Changing a nanobody against adenosylmethionine decarboxylase

Target, adenosylmethionine decarboxylase: MFGPHLILDLYGCRKDKLRDKSYIKEFLEYLPNELGLTKISEAVVNYYKTPTPGISGFILISESHITVHTFIEEGYAAIDIFSCKEFDADLATKIISETFEPKKLERKLLNRGVHYPMSLRKAIQRNLRERVTYVVK

Starting nanobody, numbered sequentially like the target: QVQLAETGGGLVQPGGARTLSCAASESISNFNAIGWYRQAPGKPRELVAEIINGRLILYGDSLKGRFTISRDNAANTVNLQMNNLAPEDTALYYCNAAVIRGGRTRQYWGQGTQVTVSS

The two are predicted to dock like this:
């Protein structure tokens, strides 16, 4: 398996937090350290005005990323953490919730690259076995 | 130094109910998050239920509807009501609390209380 991908949708967030560019930049710079993840870039954070005002930002970590997109008037934030290294998704959820103070949160945790680093030969053999398993007579 | 103490574990029949209690050495209102985790033998620890910022409640994906978390400010406890227990709920249940201040996070764990569901 390559690694986990945490996907968070935050509703009813504090709007002053969602519009604060430097607050979001500091969050992106700090979160990797709290999760034991290695930064490989500075955080990039930009305002946007259309279709609705918000802030988009990301930071690169080893072979992956953390991203934030805020929708200020809607009180909504979309956040994802993709990492090749395991991280405490529940701790990440606590930190993100404290940062943006949502009233409701939806969460998904996916395992990406389930067959990585499977060789081409092994991947082909696995696909053949799975097809035989699902053959309907 | 924050100390968390779990009580209420033990042996229970399938379909039974049980309430776990977590007592804290300081006011539970001081924590940004406080709740319950569990670990079954040979499995990773998983979230059961948690109260974040005194109002946001999260439940583990497969546990919603059977388990209820609440806090009792007068008793200074966080309680987990578990209903319709099944053998797959057998685990060591831990209280967890977190303080998040100035971008720093500190977590505290109890020693855990065993819940065993068997006929």
């Amino acid at each position: 398996m390559f690694g986990p991908h945490l996907i968070l949708d935050l509703y009813g967030c504090r709007k002053d937090k969602l519009r604060d560019k430097s607050y979001i930049k500091e969050f992106l710079e700090y979160l990797p350290n709290e999760l034991g993840l290695t930064k490989i870039s500075e955080a990039v954070v930009n305002y946007y005005k259309t279709p609705t005002p918000g802030i988009s930002g990301f930071i690169l970590i080893s072979e992956s990323h953390i991203t934030v997109h805020t929708f200020i008037e809607e009180g909504y934030a979309a956040i994802d953490i993709f990492s090749c290294k395991e991280f405490d998704a529940d701790l990440a959820t606590k930190i993100i919730s404290e940062t943006f103070e949502p009233k409701k949160l939806e969460r998904k945790l996916l395992n990406r690259g389930v067959h990585y680093p499977m060789s081409l030969r092994k991947a082909i053999q696995r696909n053949l076995r799975e097809r035989v398993t699902y053959v309907v007579k | 130094q924050v100390q968390l103490a779990e009580t209420g574990g033990g042996l229970v029949q399938p379909g039974g109910a049980r309430t776990l209690s977590c007592a804290a050495s300081e006011s539970i209102s001081n924590f940004n998050a406080i709740g319950w985790y569990r670990q079954a033998p040979g499995k990773p620890r998983e979230l059961v239920a948690e109260i974040i910022n005194g109002r946001l409640i999260l439940y583990g994906d497969s546990l919603k509807g059977r388990f209820t978390i609440s806090r009792d400010n007068a008793a200074n406890t966080v309680n987990l009501q578990m209903n319709n227990l099944a053998p797959e709920d057998t685990a060591l249940y831990y209280c967890n609390a977190a303080v998040i201040r100035g971008g720093r996070t500190r977590q505290y764990w109890g020693q855990g209380t065993q819940v065993t569901v068997s006929s």

All structures and shifts in binding described here are computed, not measured.

1. The predicted effect of N32G, T105V and Q107N on binding is strongly detrimental, and the starting design remains the incumbent. In that design, N32 of CDR1 hydrogen-bonds to target E98, while in CDR3, T105 hydrogen-bonds to target E34 and joins Q107 against target L91. The variant drops an amide and a hydroxyl and shortens the glutamine. It has no reliable placement on the target, so we cannot say which loss matters.

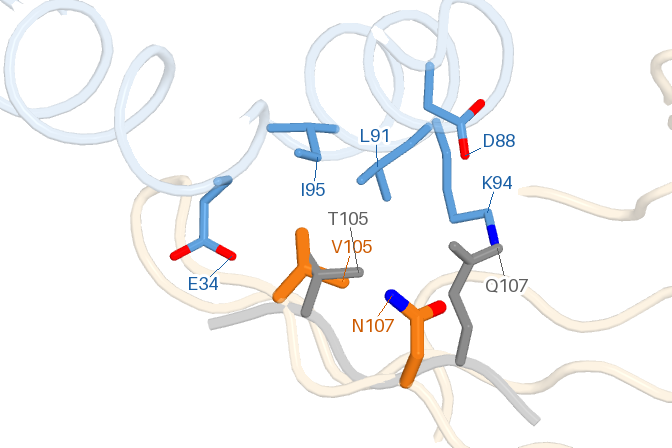
T105V and Q107N near target E34, D88 and L91, with old side chains gray, new ones orange and target residues blue. Here and below, any dashes link polar atoms that lie close in one sampled model; the text goes by what most predictions agree on, which may be fewer bonds.

2. Binding under R55F and A98W is predicted to be severely impaired. R55 in CDR2 hydrogen-bonds to the backbone of target E101, and A98 in CDR3 lies against target K94. The variant's position is too uncertain to read contacts from, though tryptophan may simply be too large for the space beside that lysine.

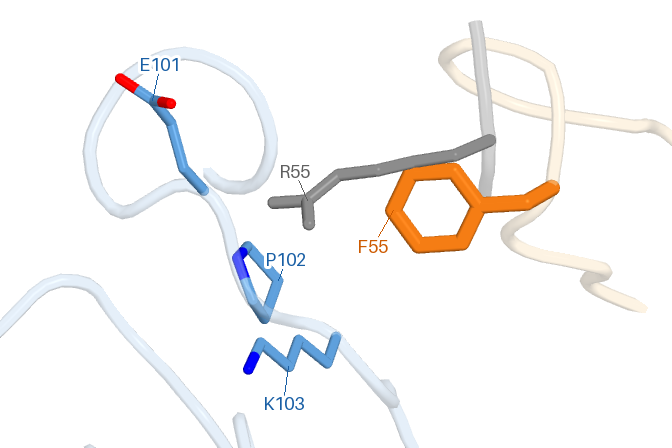
R55F beside target E101, P102 and K103.

3. What is modeled here is L56I with N96K, and it appears to impair binding greatly. L56 in CDR2 rests on K104 in a target strand, and N96 in CDR3 hydrogen-bonds to target K94. No dependable complex emerges. Replacing a hydrogen-bond acceptor with a positive charge next to a lysine is the likelier problem, but the change in branching at 56 could contribute.

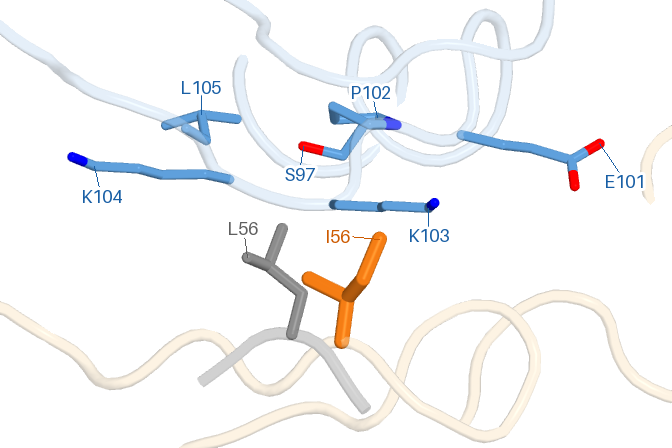
L56I near target K103, K104 and L105.

4. When N32L, N96L and R104K are applied, contact with the target should weaken sharply. Leucine is about the size of asparagine, but cannot make the hydrogen bonds from N32 to target E98 or from N96 to target K94. R104 in CDR3 only grazes target E34, and lysine keeps its charge. The variant finds no settled orientation, and I suspect the lost amides.

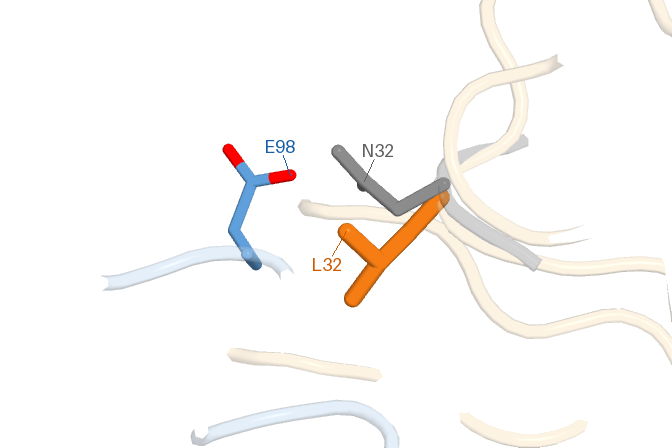
N32L beside target E98, with the variant laid onto the earlier design's pose.

5. The computed verdict on R55Y and T105G is much reduced binding. Tyrosine replaces the arginine that reaches the target's E101 backbone. Glycine removes the side chain that bonds to target E34 and touches target L91, and may also loosen CDR3. The resulting complex is too uncertain to separate these effects.

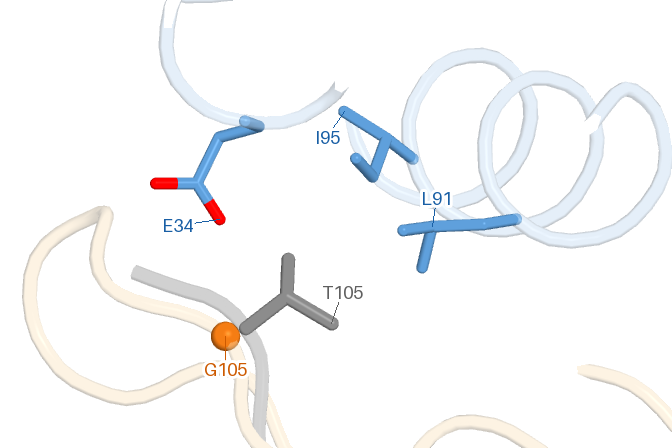
T105G near target E34, L91 and I95, overlaid on the earlier design's pose.

6. The effect of I52D and R55D on binding is predicted to be very unfavorable. I52 in CDR2 sits against S97 on a target helix, and R55 bonds to the target's E101 backbone. No convincing docking is found. Putting carboxylates close to the target's acidic E98 and E101, while giving up a nonpolar contact, is a plausible cause.

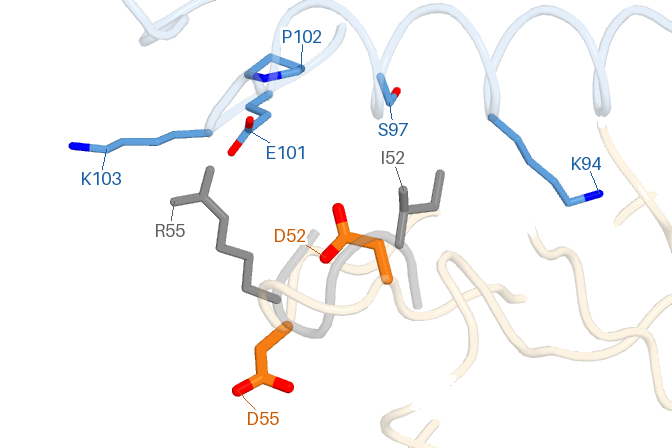
I52D and R55D near target K94, S97 and E101, overlaid on the earlier design's pose.

7. Predicted binding under R104S and Q107N is badly impaired. The binder's R104 has only a glancing contact with target E34, and Q107 leans on target L91. These modest contacts do not explain why the variant loses any clear placement, although less positive charge and a shorter reach at 107 could both count.

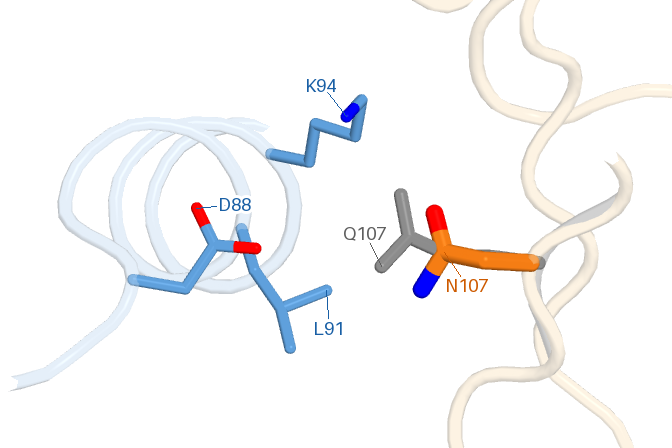
Q107N near target D88, L91 and K94, overlaid on the earlier design's pose.

8. Modeled next are L56M and L58M, which appear to impair binding markedly. These CDR2 leucines lie along the target strand, L56 against K104 and L58 against L105. Methionine is also hydrophobic, yet the variant cannot be positioned with confidence. Perhaps its flexible, unbranched chain fits this surface less well.

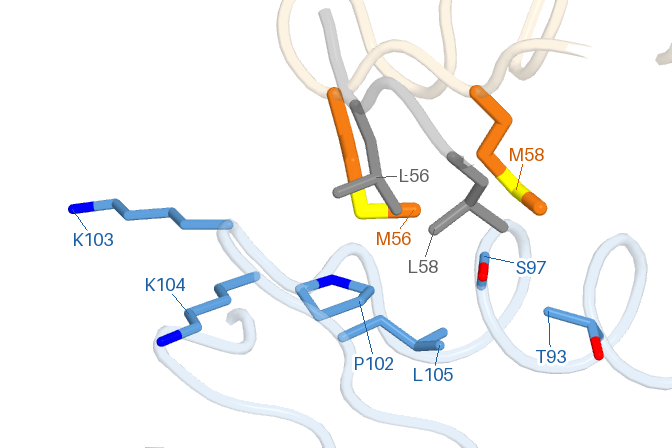
L56M and L58M near target T93, S97, K104 and L105.

9. When I57L, G103R and T105S are applied, contact with the target should strengthen, and this variant becomes the incumbent. G103 in CDR3 only brushed target Y30 and E34, whereas arginine lays its long side chain against Y30. S105 gives up threonine's contact with target L91 but keeps the backbone and side-chain hydrogen bonds to E34, and Q107 gains a hydrogen bond to target D88. Position 57 in CDR2 has no persistent contact before or after. The arginine is an attractive explanation, but no change is tested alone.

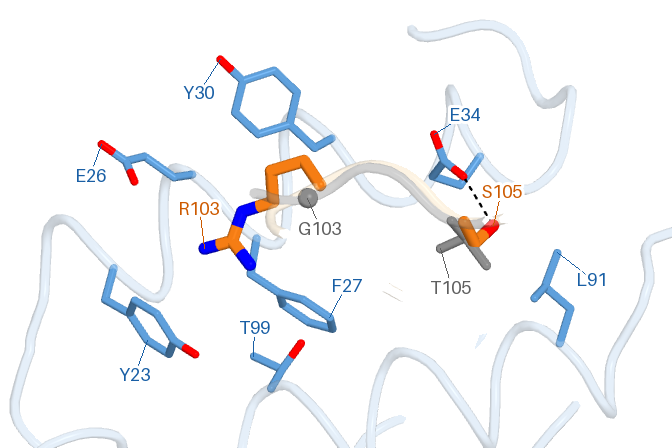
G103R and T105S near target E26, Y30, E34 and L91.

10. The predicted verdict on L56F and N96Q is greatly reduced binding. In the incumbent, L56 touches target K104 and L105, and N96 bonds to target K94. Both replacements keep the general chemistry but add size, and no trustworthy complex results. Glutamine's extra methylene may misplace the amide, or the phenyl ring may crowd the strand.

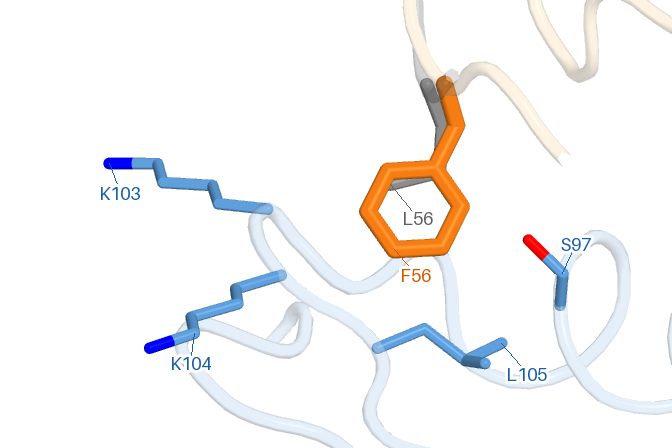
L56F near target S97, K104 and L105.

11. The computed effect of L56V, R103Q and Q107K on binding is highly detrimental. Valine shortens the side chain facing the target strand, and glutamine replaces the arginine lying on target Y30. The incumbent's Q107 touches target L91 and hydrogen-bonds to target D88 and K94. Lysine there might suit D88 but would be expected to repel K94. The variant's placement is too doubtful to check this.

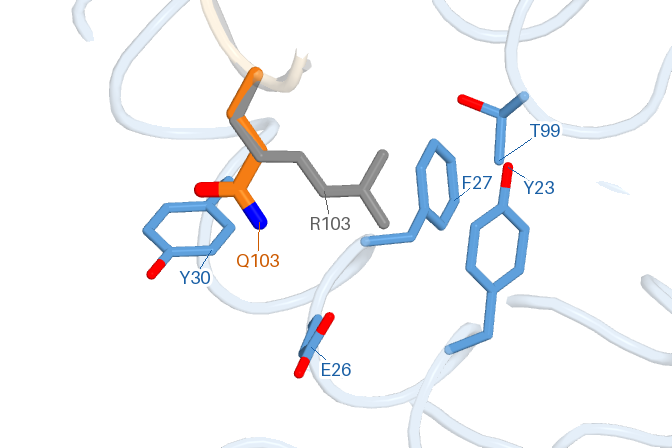
R103Q near target E26, F27 and Y30, overlaid on the earlier design's pose.

12. Binding under I52Y and N53Y is expected to be severely impaired. In the incumbent, both CDR2 residues just skim the target helix, I52 at S97 and N53 at S97 and E98. The variant does not settle on the target, which suggests that light contact need not mean room for aromatic rings.

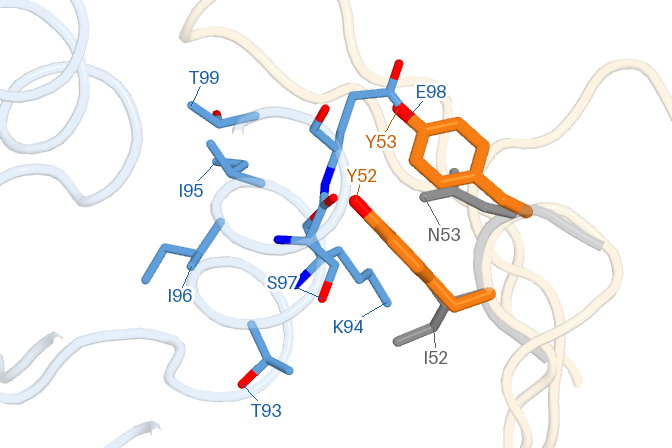
I52Y and N53Y near target K94, S97 and E98, overlaid on the earlier design's pose.

13. What is modeled in this case is I100D with R103K, and it appears to weaken binding drastically. I100 in CDR3 nestles against target K94, I95 and E98, so aspartate would put a charge against a hydrophobic side chain and near another carboxylate. Lysine at 103 keeps the charge but lacks arginine's flat guanidinium group beside target Y30. With no credible complex, both explanations remain inferences.

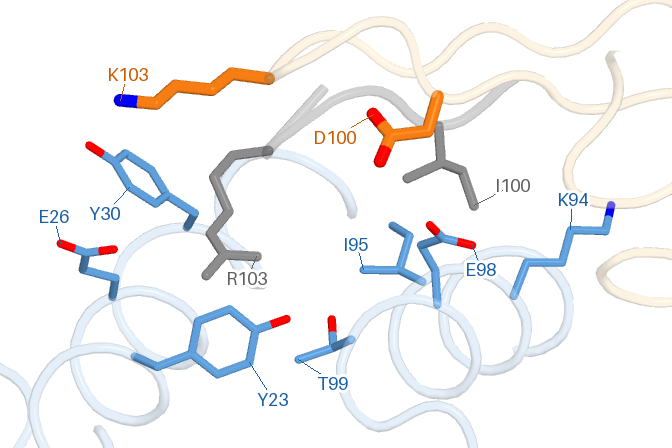
I100D and R103K near target Y30, K94, I95 and E98, overlaid on the earlier design's pose.

14. When R55S and A98L are applied, contact with the target should strengthen, and both pass into the new incumbent. R55 had already ceased to make steady contact, and serine makes none either, so its original hydrogen bond looks dispensable. Where A98 touched only target K94, leucine also reaches target L91, plausibly filling space along the helix. The binder's N32 now rests against target E98 and its I52 against K94, while I100 loses its contact with K94. Leucine seems the likelier contributor, though it is not isolated.

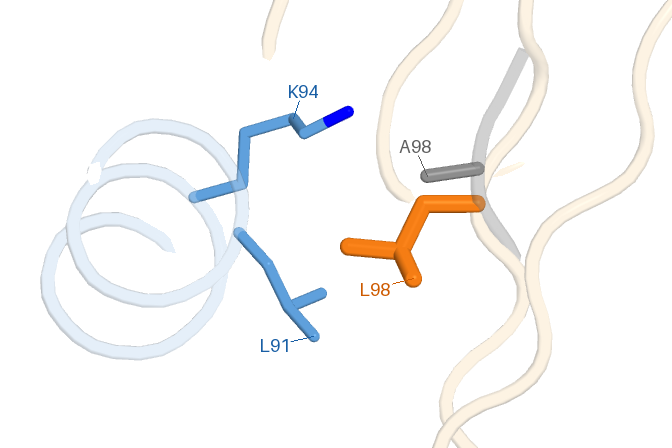
A98L beside target L91 and K94.

15. The computed verdict on L98K, I100V and R103L is far weaker binding. Lysine puts a positive charge where leucine meets target L91 and K94, and valine trims the side chain touching target I95 and E98. In this incumbent, R103 forms a salt bridge to target E26 as well as lying on Y30, and leucine cannot supply that charge. The variant has no well-defined position, and any of these changes could be responsible.

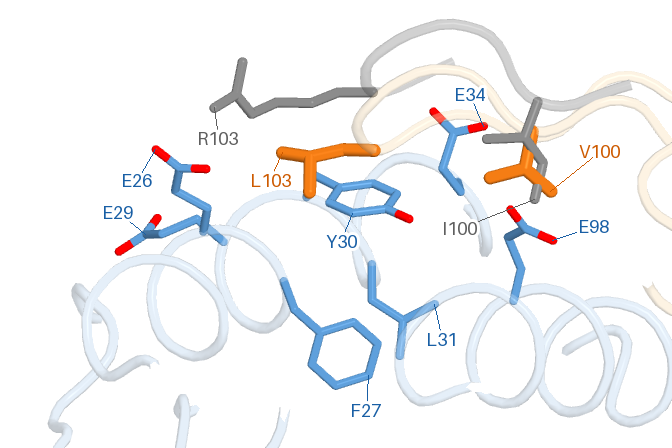
R103L and I100V near target E26, Y30 and E98, overlaid on the earlier design's pose.

16. The predicted effect of L58I and S105G on binding is strongly detrimental, although the new contacts can be read. I58 lies against target L105, which L58 was only grazing along with T93. G105 keeps the backbone hydrogen bond to target E34 but loses the side-chain bond. That points to the hydroxyl, in keeping with the earlier valine and glycine variants, but a cost from isoleucine is not excluded.

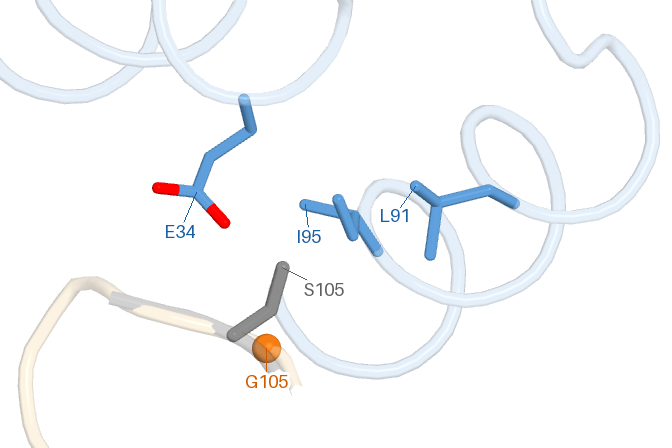
S105G near target E34, L91 and I95.

17. Modeled binding under I52S, L58D and R103V is heavily impaired. Serine shrinks the side chain resting on target K94 and S97, aspartate brings a charge near target L105, and valine can neither pair with target E26 nor extend far along Y30. No stable placement is predicted, and the losses may well add up.

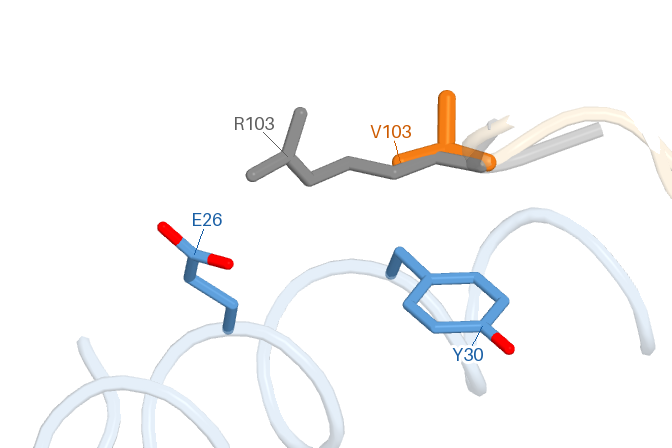
R103V beside target E26 and Y30, overlaid on the earlier design's pose.

18. Modeled here are N53L and Q107N, which appear to impair binding substantially. The incumbent's N53 hydrogen-bonds to target E98, which a leucine side chain cannot do. Asparagine at 107 may be too short to link target D88 and K94 while touching L91. The variant's docking is unresolved, and although every variant with Q107N fares badly, each carries other changes.

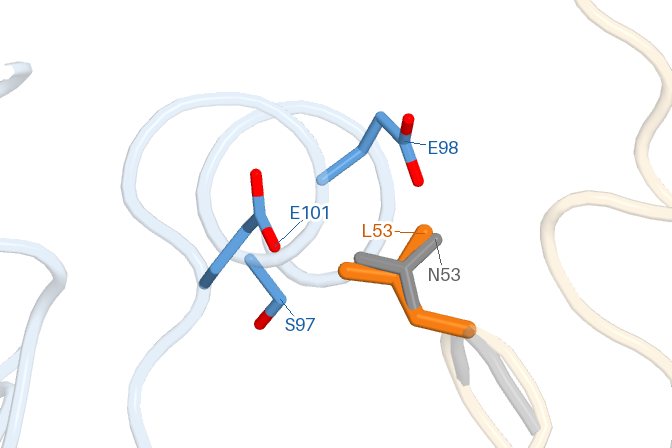
N53L near target S97, E98 and E101, overlaid on the earlier design's pose.

The best design is the incumbent from trial 14, carrying R55S, I57L, A98L, G103R and T105S. It is predicted to bind far better than the start, with moderate confidence in the modeled interface.

Final nanobody: QVQLAETGGGLVQPGGARTLSCAASESISNFNAIGWYRQAPGKPRELVAEIINGSLLLYGDSLKGRFTISRDNAANTVNLQMNNLAPEDTALYYCNALVIRGRRSRQYWGQGTQVTVSS

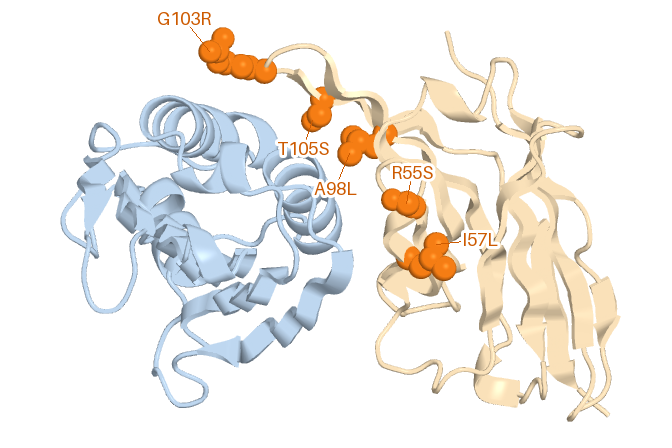
The whole final complex, with the target pale blue, the binder pale orange and side chains that differ from the start as orange spheres.

The predictions favor a binder built around the target helix bearing L91, K94, I95 and E98. Target K94 is central: it forms a salt bridge with the binder's E50, hydrogen-bonds to N96, Q107 and framework Y37, and is flanked by A33, I52 and L98. Binder Y37 also rests on target D90. This helix seems to want acceptors at the lysine's tip, aliphatic side chains at binder positions 52, 98 and 100, and asparagines at 32 and 53 to bond with E98.

On the target's E26, Y30 and E34 face, the favored arrangement is arginine at 103, combining charge with ring contact, and a small hydroxyl side chain at 105 for E34. Glutamine at 107 reaches target D88, and leucine at 56 covers target K104. Positions 55 and 57 need no steady contact.

Since changes always come in groups, the cautions are provisional. The predictions argue against lysine near target K94, aspartate at binder positions 52, 58 and 100, aromatic bulk against the central helix, and removing hydrogen-bonding side chains at 32, 53, 96 or 105. Even conservative replacements of L56, N96, R103 and Q107 appear only in variants predicted to bind much worse, suggesting that length and shape matter as well as chemical class.